Designing a minibinder for a phage head-tail joining protein

The target is a phage head-tail joining protein from Alphaproteobacteria.

Target sequence: MKRPVLNRKLSLEEPVRTPDGAGGFTQSWQVLGEHWAQVKPGSGRERAAGFATVSSIAFRITVRAAPDGAPSRPKPDQRFRDGSRIFRILAVTEADAGAQFLTCFAQEEVSA

Starting binder sequence: GKKTYKFEYYYDEYGNIGVYQAIEIDKNGNDIAPILLDDEFYGIRKETPGKDGKIKYATIEIEVDEDASLEEIVKKFKEKAKEKVKKELQ

Computed backbone of the complex, before any changes:
Amino acid sequence: MKRPVLNRKLSLEEPVRTPDGAGGFTQSWQVLGEHWAQVKPGSGRERAAGFATVSSIAFRITVRAAPDGAPSRPKPDQRFRDGSRIFRILAVTEADAGAQFLTCFAQEEVSA
Amino acid sequence: GKKTYKFEYYYDEYGNIGVYQAIEIDKNGNDIAPILLDDEFYGIRKETPGKDGKIKYATIEIEVDEDASLEEIVKKFKEKAKEKVKKELQ
Repeated sequence: MKRPVLNRKLSLEEPVRTPDGAGGFTQSWQVLGEHWAQVKPGSGRERAAGFATVSSIAFRITVRAAPDGAPSRPKPDQRFRDGSRIFRILAVTEADAGAQFLTCFAQEEVSA
Repeated sequence: GKKTYKFEYYYDEYGNIGVYQAIEIDKNGNDIAPILLDDEFYGIRKETPGKDGKIKYATIEIEVDEDASLEEIVKKFKEKAKEKVKKELQ
């Protein structure tokens, strides 16, 4: 397997829910770390069209595998950020037999 | 000339060290490019104890000659990181 080209610097973020004092929650995002990554478009089958957004675009994002239990190891429901571009992580799998890399299956959120 | 590499690593209470990533940085501390390490070849990947918060995160900057090999860079990292971790665990 060819080694990934980690040429994009992404911020990994996790959602933080804070009670709003009225029985609901406000959601914000906490940066967990910076990751150099390979970002590639997903296949046609990995592309999903949500009813509200037809511009959601599937991506495969490859990073080095942080140790199991490390705060910087990506998980579903977290997101990668590249400036204004947001990639919501849907699934994470080991990319190679040696488990040196993780592939994050993500969707870019195009609408604010 | 010289090049500077920022190593991001984890360590445990026993002084075992695992590298997450190593990044070439410029004189202002900005990332230039990552270097891809073969953890098994360089012996820099360690098993972590899991979720109970027993691993710690740290960084260290390693300065080497411009033509230094990856082996030389990793060797210098190991020397300096082991000393720093030993001091932190006292």

All structures and binding outcomes here are computed predictions, with no experimental measurements behind them.

1. If binder Tyr10 to Lys is introduced, predicted binding is impaired relative to the starting design. The tyrosine rests against target Pro67 and Ala70 and hydrogen-bonds to target Ser72. With lysine, the binder cannot be placed reliably. A flexible, charged chain is probably a poor substitute for a ring on this largely nonpolar loop, and Tyr10 stays.

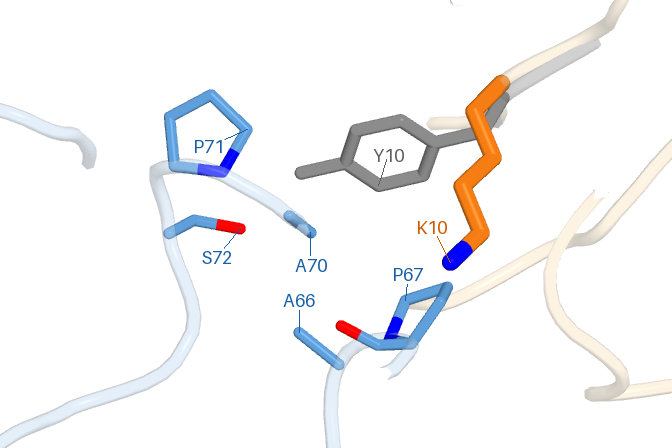
Binder Tyr10 to Lys, overlaid on the earlier pose near target Pro67, Ala70 and Ser72, with the old side chain gray, the new one orange and target residues blue. In every panel, a dashed line is a polar contact in that particular model; the discussion ignores those that don't recur across predictions.

2. This design combines binder Gly18 to Tyr, Tyr20 to Phe and Ile23 to Tyr. Its computed affinity improves over the starting design. Tyr18 grazes target Pro67. Phe20 gives up a hydrogen bond to target His35 but still lies against it. Tyr23 keeps the contact with target Trp36 and adds a hydrogen bond to target Lys9. No edit can be credited separately, and all three are carried forward.

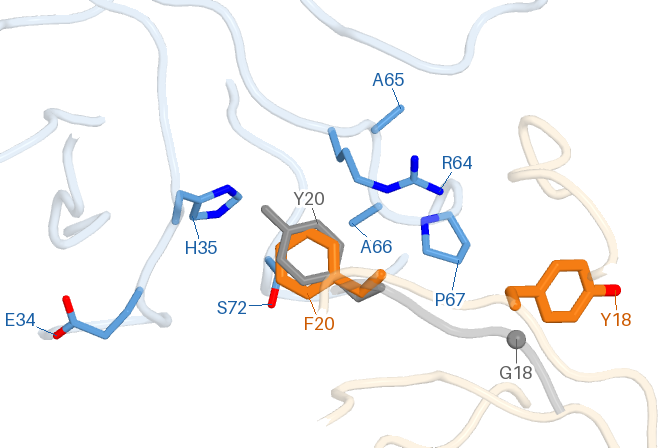
Binder Tyr20 to Phe and Gly18 to Tyr, with target His35, Arg64, Ala66 and Pro67.

3. After binder Gln21 to Val and Ala33 to Leu, the modelled interface is much less stable than in the best design so far. Gln21 hydrogen-bonds to the backbone of target Glu34 and Trp36, while Ala33 only brushes that tryptophan. The variant has no dependable pose. Valine's side chain cannot make those bonds, and leucine may crowd the tryptophan, so either could be responsible. Both are dropped.

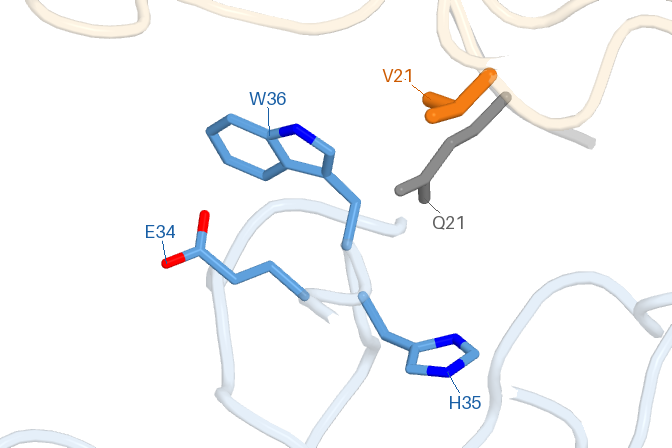
Binder Gln21 to Val, with target Glu34, His35 and Trp36.

4. Binder Phe20 to Thr and Asp31 to Pro, when placed in the best design so far, shift predicted binding sharply for the worse. Phe20 sits against target His35, Ala66 and Ser72, and Asp31 forms a salt bridge with target Lys9. Removing both the ring and the charge may be why no convincing complex emerges. Neither edit is kept.

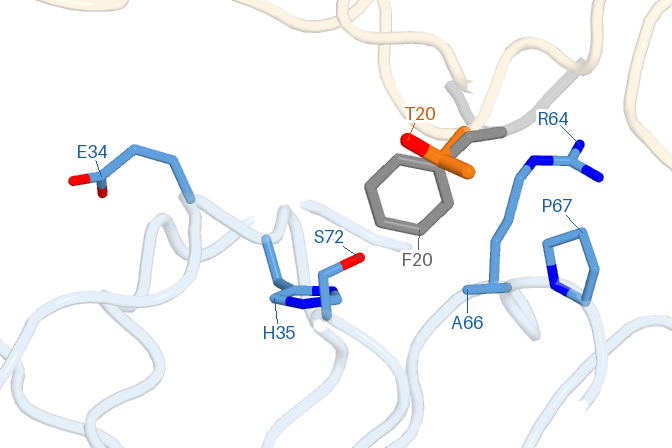
Binder Phe20 to Thr, with target His35, Arg64, Ala66 and Ser72.

5. Together, binder Asp31 to Glu, Ala33 to Leu and Asp39 to Ser are predicted to weaken binding greatly. In the best design so far, Asp31 pairs with target Lys9 and Asp39 with target Arg64. The variant's placement is uncertain. Longer side chains at binder positions 31 and 33 might fit poorly beside target Trp36, but this design cannot separate the causes, and it is set aside.

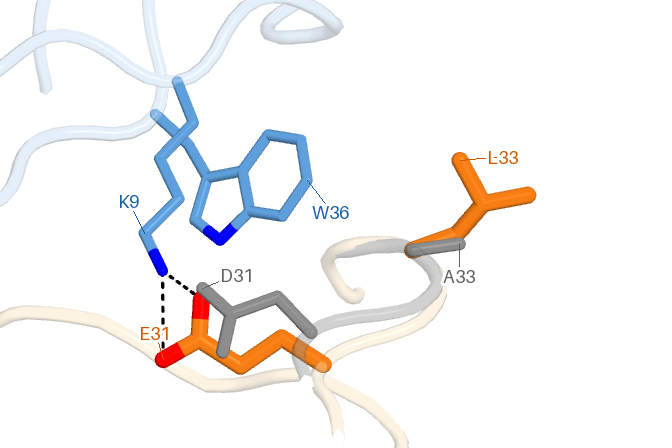
Binder Asp31 to Glu and Ala33 to Leu, with target Lys9 and Trp36.

6. The computed binding call for binder Tyr10 to Leu, Leu36 to Trp and Leu37 to Tyr is a large loss. Leucine cannot reproduce Tyr10's hydrogen bond to target Ser72. The other edits add bulk near target Arg3, which Leu36 grazes and the Leu37 backbone hydrogen-bonds to. Without a trustworthy new pose, lost contacts and crowding both remain possible explanations. The edits are discarded.

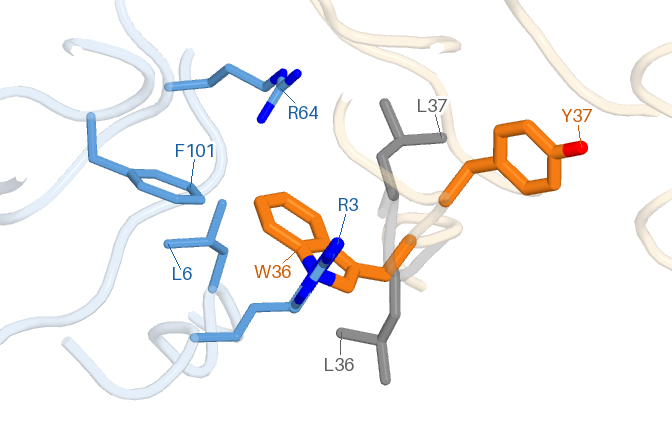
Binder Leu36 to Trp and Leu37 to Tyr, with target Arg3, Leu6, Arg64 and Phe101.

7. If binder Asp39 to Ser is introduced alone, the predicted verdict is essentially no change in binding. The salt bridge to target Arg64 disappears, but serine stays against target Gln100 and adds hydrogen bonding to it, which may compensate. This suggests that the loss in design 5 involves its other edits. The best design so far retains Asp39.

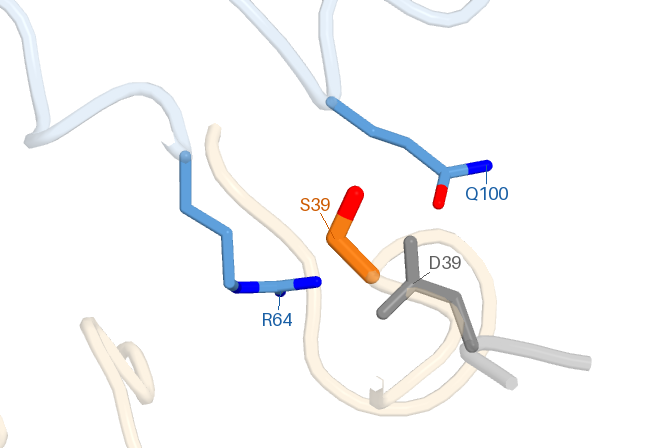
Binder Asp39 to Ser, with target Arg64 and Gln100.

8. With binder Asp31 to Tyr, Glu47 to Asp and Ile55 to Trp, computed affinity declines steeply relative to the best design so far. Before the edits, Asp31 pairs with target Lys9, Ile55 leans on target Pro67, and Glu47 has no lasting target contact. Afterwards, no reliable pose is found. The lost charge pair or the bulky new rings could be at fault, and none of the edits is retained.

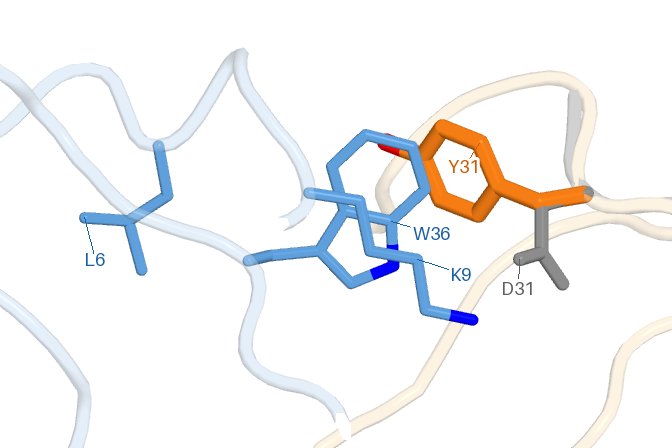
Binder Asp31 to Tyr, overlaid on the earlier pose near target Leu6, Lys9 and Trp36.

9. The modelled interface after binder Asp39 to Val is less stable than in the best design so far. Aspartate reaches target Arg64 and Gln100, whereas valine holds no consistent contact. Since serine is tolerated here, the likely problem is a branched, nonpolar side chain that offers these polar partners neither charge nor hydrogen bonding. Asp39 stays.

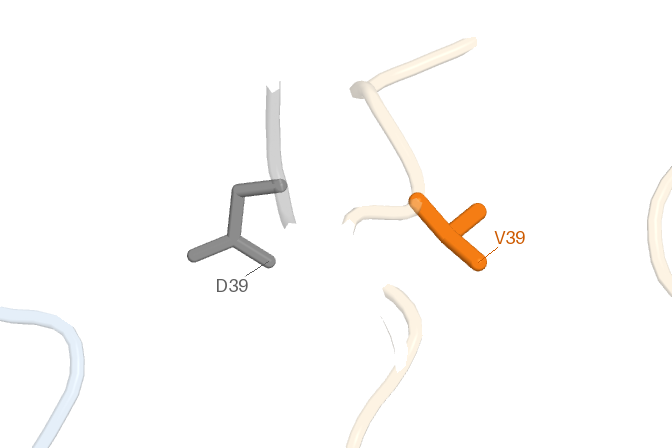
Binder Asp39 to Val, with the old binder overlaid on the new pose and no target residue close enough to draw.

10. Binder Pro34 to Val and Asp39 to Thr, placed in the best design so far, shift expected binding very unfavorably. Pro34 lies against target Trp36, and Asp39 bridges to target Arg64. The new contacts cannot be assigned with confidence. Valine may fit the tryptophan less well than proline does, and threonine's branching may not suit binder position 39, but neither effect is isolated. Both edits are left behind.

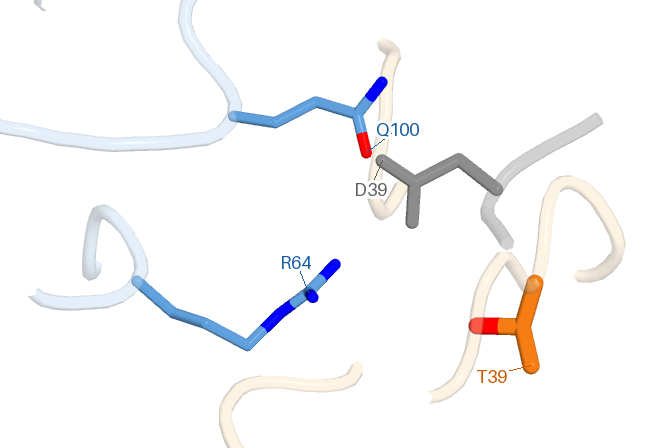
Binder Asp39 to Thr, with target Arg64 and Gln100.

11. Binder Tyr10 to Lys with Phe20 to His is predicted to weaken binding severely. Tyr10 covers target Pro67 and Ala70, and Phe20 covers target His35, Ala66 and Ser72. The variant settles into no credible pose. Lysine is already unfavorable alone in design 1, and the smaller, more polar histidine ring may add to the damage. Neither is adopted.

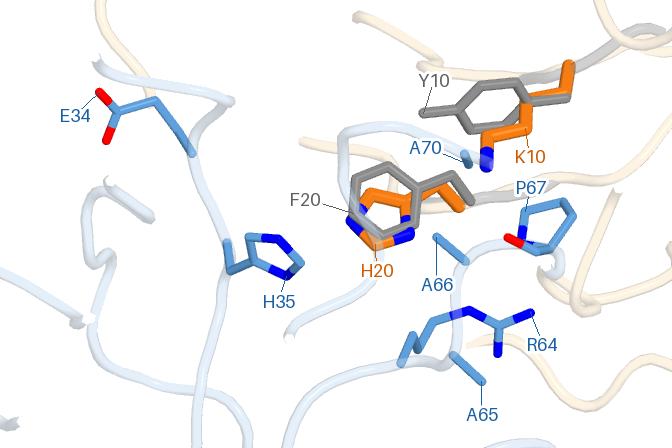
Binder Phe20 to His and Tyr10 to Lys, overlaid on the earlier pose near target His35, Ala66, Pro67 and Ala70.

12. The computed binding call for binder Leu36 to Asp is a large gain over the best design so far. Leucine only skims target Arg3, while aspartate forms a salt bridge with it. Because the edit stands alone, the gain belongs to it, most likely because a negative side chain complements the arginine's positive charge. Asp36 is carried forward.

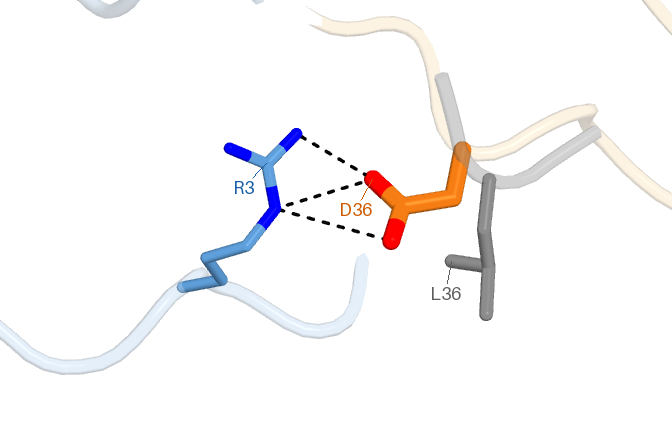
Binder Leu36 to Asp, with target Arg3.

13. If binder Gln21 to Met, Tyr23 to Ile and Asp39 to Ala are introduced, the prediction is heavily impaired binding. In the best design so far, Gln21 hydrogen-bonds to the backbone of target Glu34 and Trp36, Tyr23 hydrogen-bonds to target Lys9, and Asp39 touches target Gln100. Every replacement is nonpolar, so lost polar interactions plausibly explain the lack of a dependable pose. The edits are dropped.

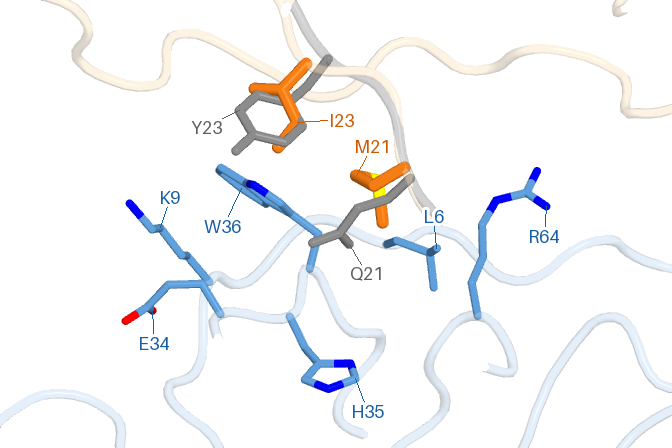
Binder Gln21 to Met and Tyr23 to Ile, with target Lys9, Glu34, His35 and Trp36.

14. With binder Ile44 to Val and Arg45 to Lys, computed affinity is on par with the best design so far. Neither loop position engages the target steadily, before or after these conservative edits. Elsewhere, binder Asp39 gains a salt bridge to target Arg3, while binder Phe20 and Leu37 lose backbone hydrogen bonds to target Arg64. Such shifts may roughly cancel, and the edits are not kept.

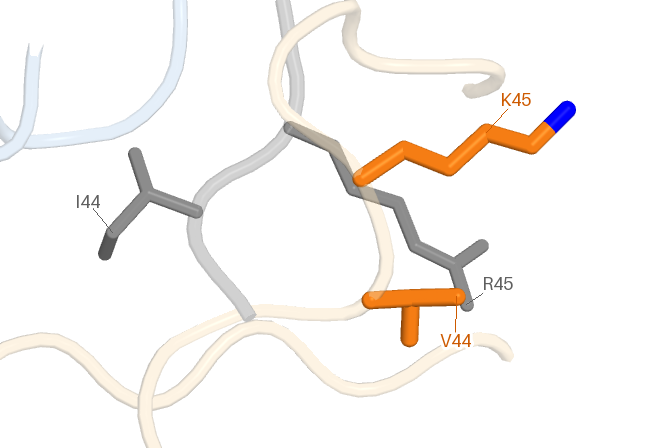
Binder Ile44 to Val and Arg45 to Lys, with the old binder overlaid on the new pose and no target residue close enough to draw.

15. After binder Asp36 to Ser and Tyr42 to Trp, the interface is expected to be less stable than in the best design so far. Serine reduces the salt bridge with target Arg3 to a glancing contact. Trp42 just reaches target Arg64, where tyrosine makes no steady contact. In light of design 12, the lost charge is the likelier cause. Both edits are set aside.

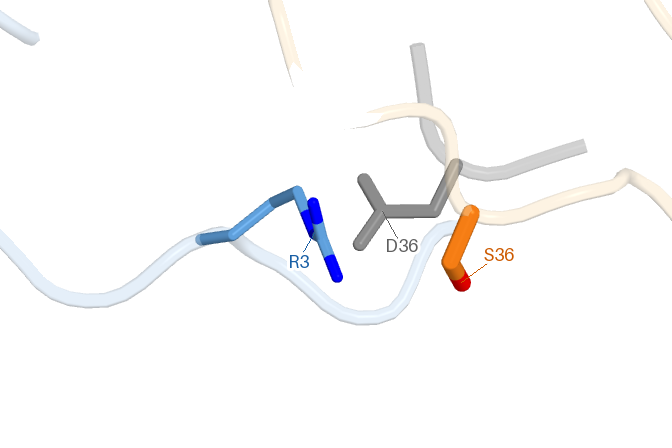
Binder Asp36 to Ser, with target Arg3.

16. Binder Phe20 to Trp and Thr48 to Leu, when placed in the best design so far, shift predicted binding favorably. Trp20 keeps the contacts with target His35 and Ala66, extends to target Arg64 and Ser72, and adds a hydrogen bond to that arginine's backbone. Leu48 meets target Pro67, which threonine does not, as binder Ile55 loses that contact. Binder Tyr18 also settles against target Ala65 and Ala66. Fuller packing probably helps, though the edits' shares are unknown. Both are carried forward.

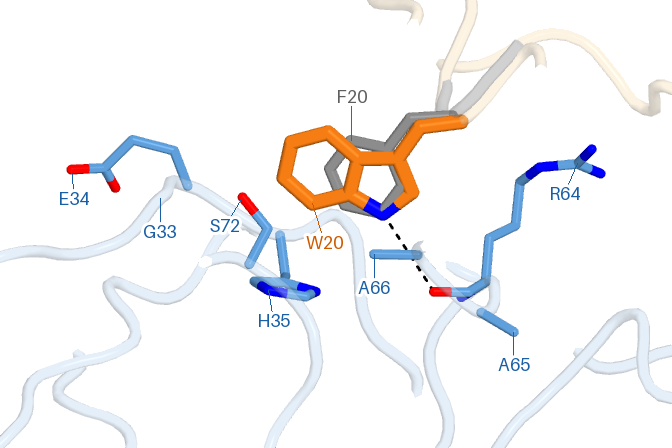
Binder Phe20 to Trp, with target His35, Arg64, Ala66 and Ser72.

17. Binder Trp20 to Thr is predicted to weaken binding greatly compared with the best design so far. Of the tryptophan's contacts, threonine retains only target Ala66. The pose shifts, with binder Tyr10 leaving target Pro67 and binder Tyr18 leaving target Ala65. The large ring thus seems both to fill its own site and to hold its neighbors in position. Trp20 stays.

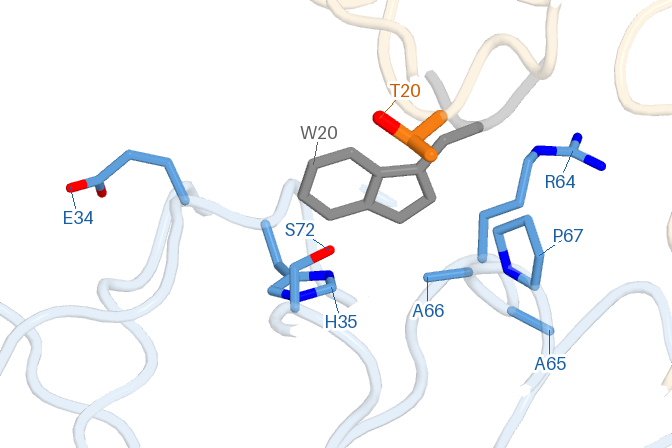
Binder Trp20 to Thr, with target His35, Arg64, Ala65, Ala66 and Ser72.

The best design overall is design 16, with predicted binding far better than the start. It carries binder Gly18 to Tyr, Tyr20 to Trp, Ile23 to Tyr, Leu36 to Asp and Thr48 to Leu.

Final binder sequence: GKKTYKFEYYYDEYGNIYVWQAYEIDKNGNDIAPIDLDDEFYGIRKELPGKDGKIKYATIEIEVDEDASLEEIVKKFKEKAKEKVKKELQ

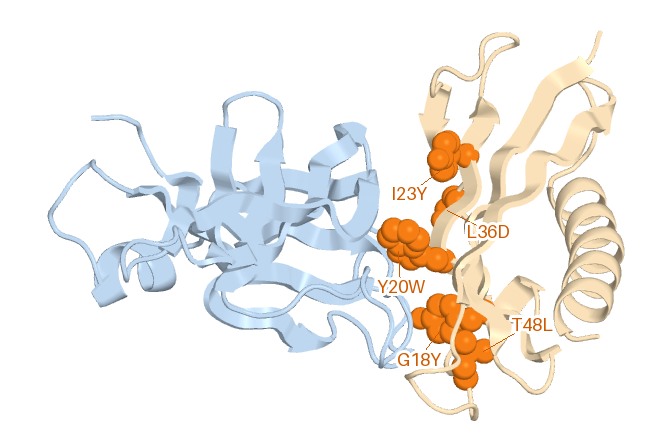
The whole final complex, with the target pale blue, the binder pale orange and side chains that differ from the start as orange spheres.

Against this target, the predictions favor a large aromatic side chain at binder position 20, where tryptophan lies among target His35, Arg64, Ala66 and Ser72. Around it, they favor rings and nonpolar surface, supplied by binder Tyr10, Tyr18 and Leu48, against the target loop from Ala65 to Ser72. Along the target's strands, binder Gln21 offers hydrogen bonds to the backbone, Pro34 rests on target Trp36, and binder Tyr23 and Asp31 give target Lys9 polar partners. The case for these strand contacts rests on combined edits and is less certain.

The predictions also favor a negative charge at binder position 36, facing target Arg3 alongside binder Asp38, and aspartate or serine at binder position 39, beside target Gln100. In the binder, they argue against lysine at position 10, a small side chain at 20, loss of the charge at 36 and valine at 39.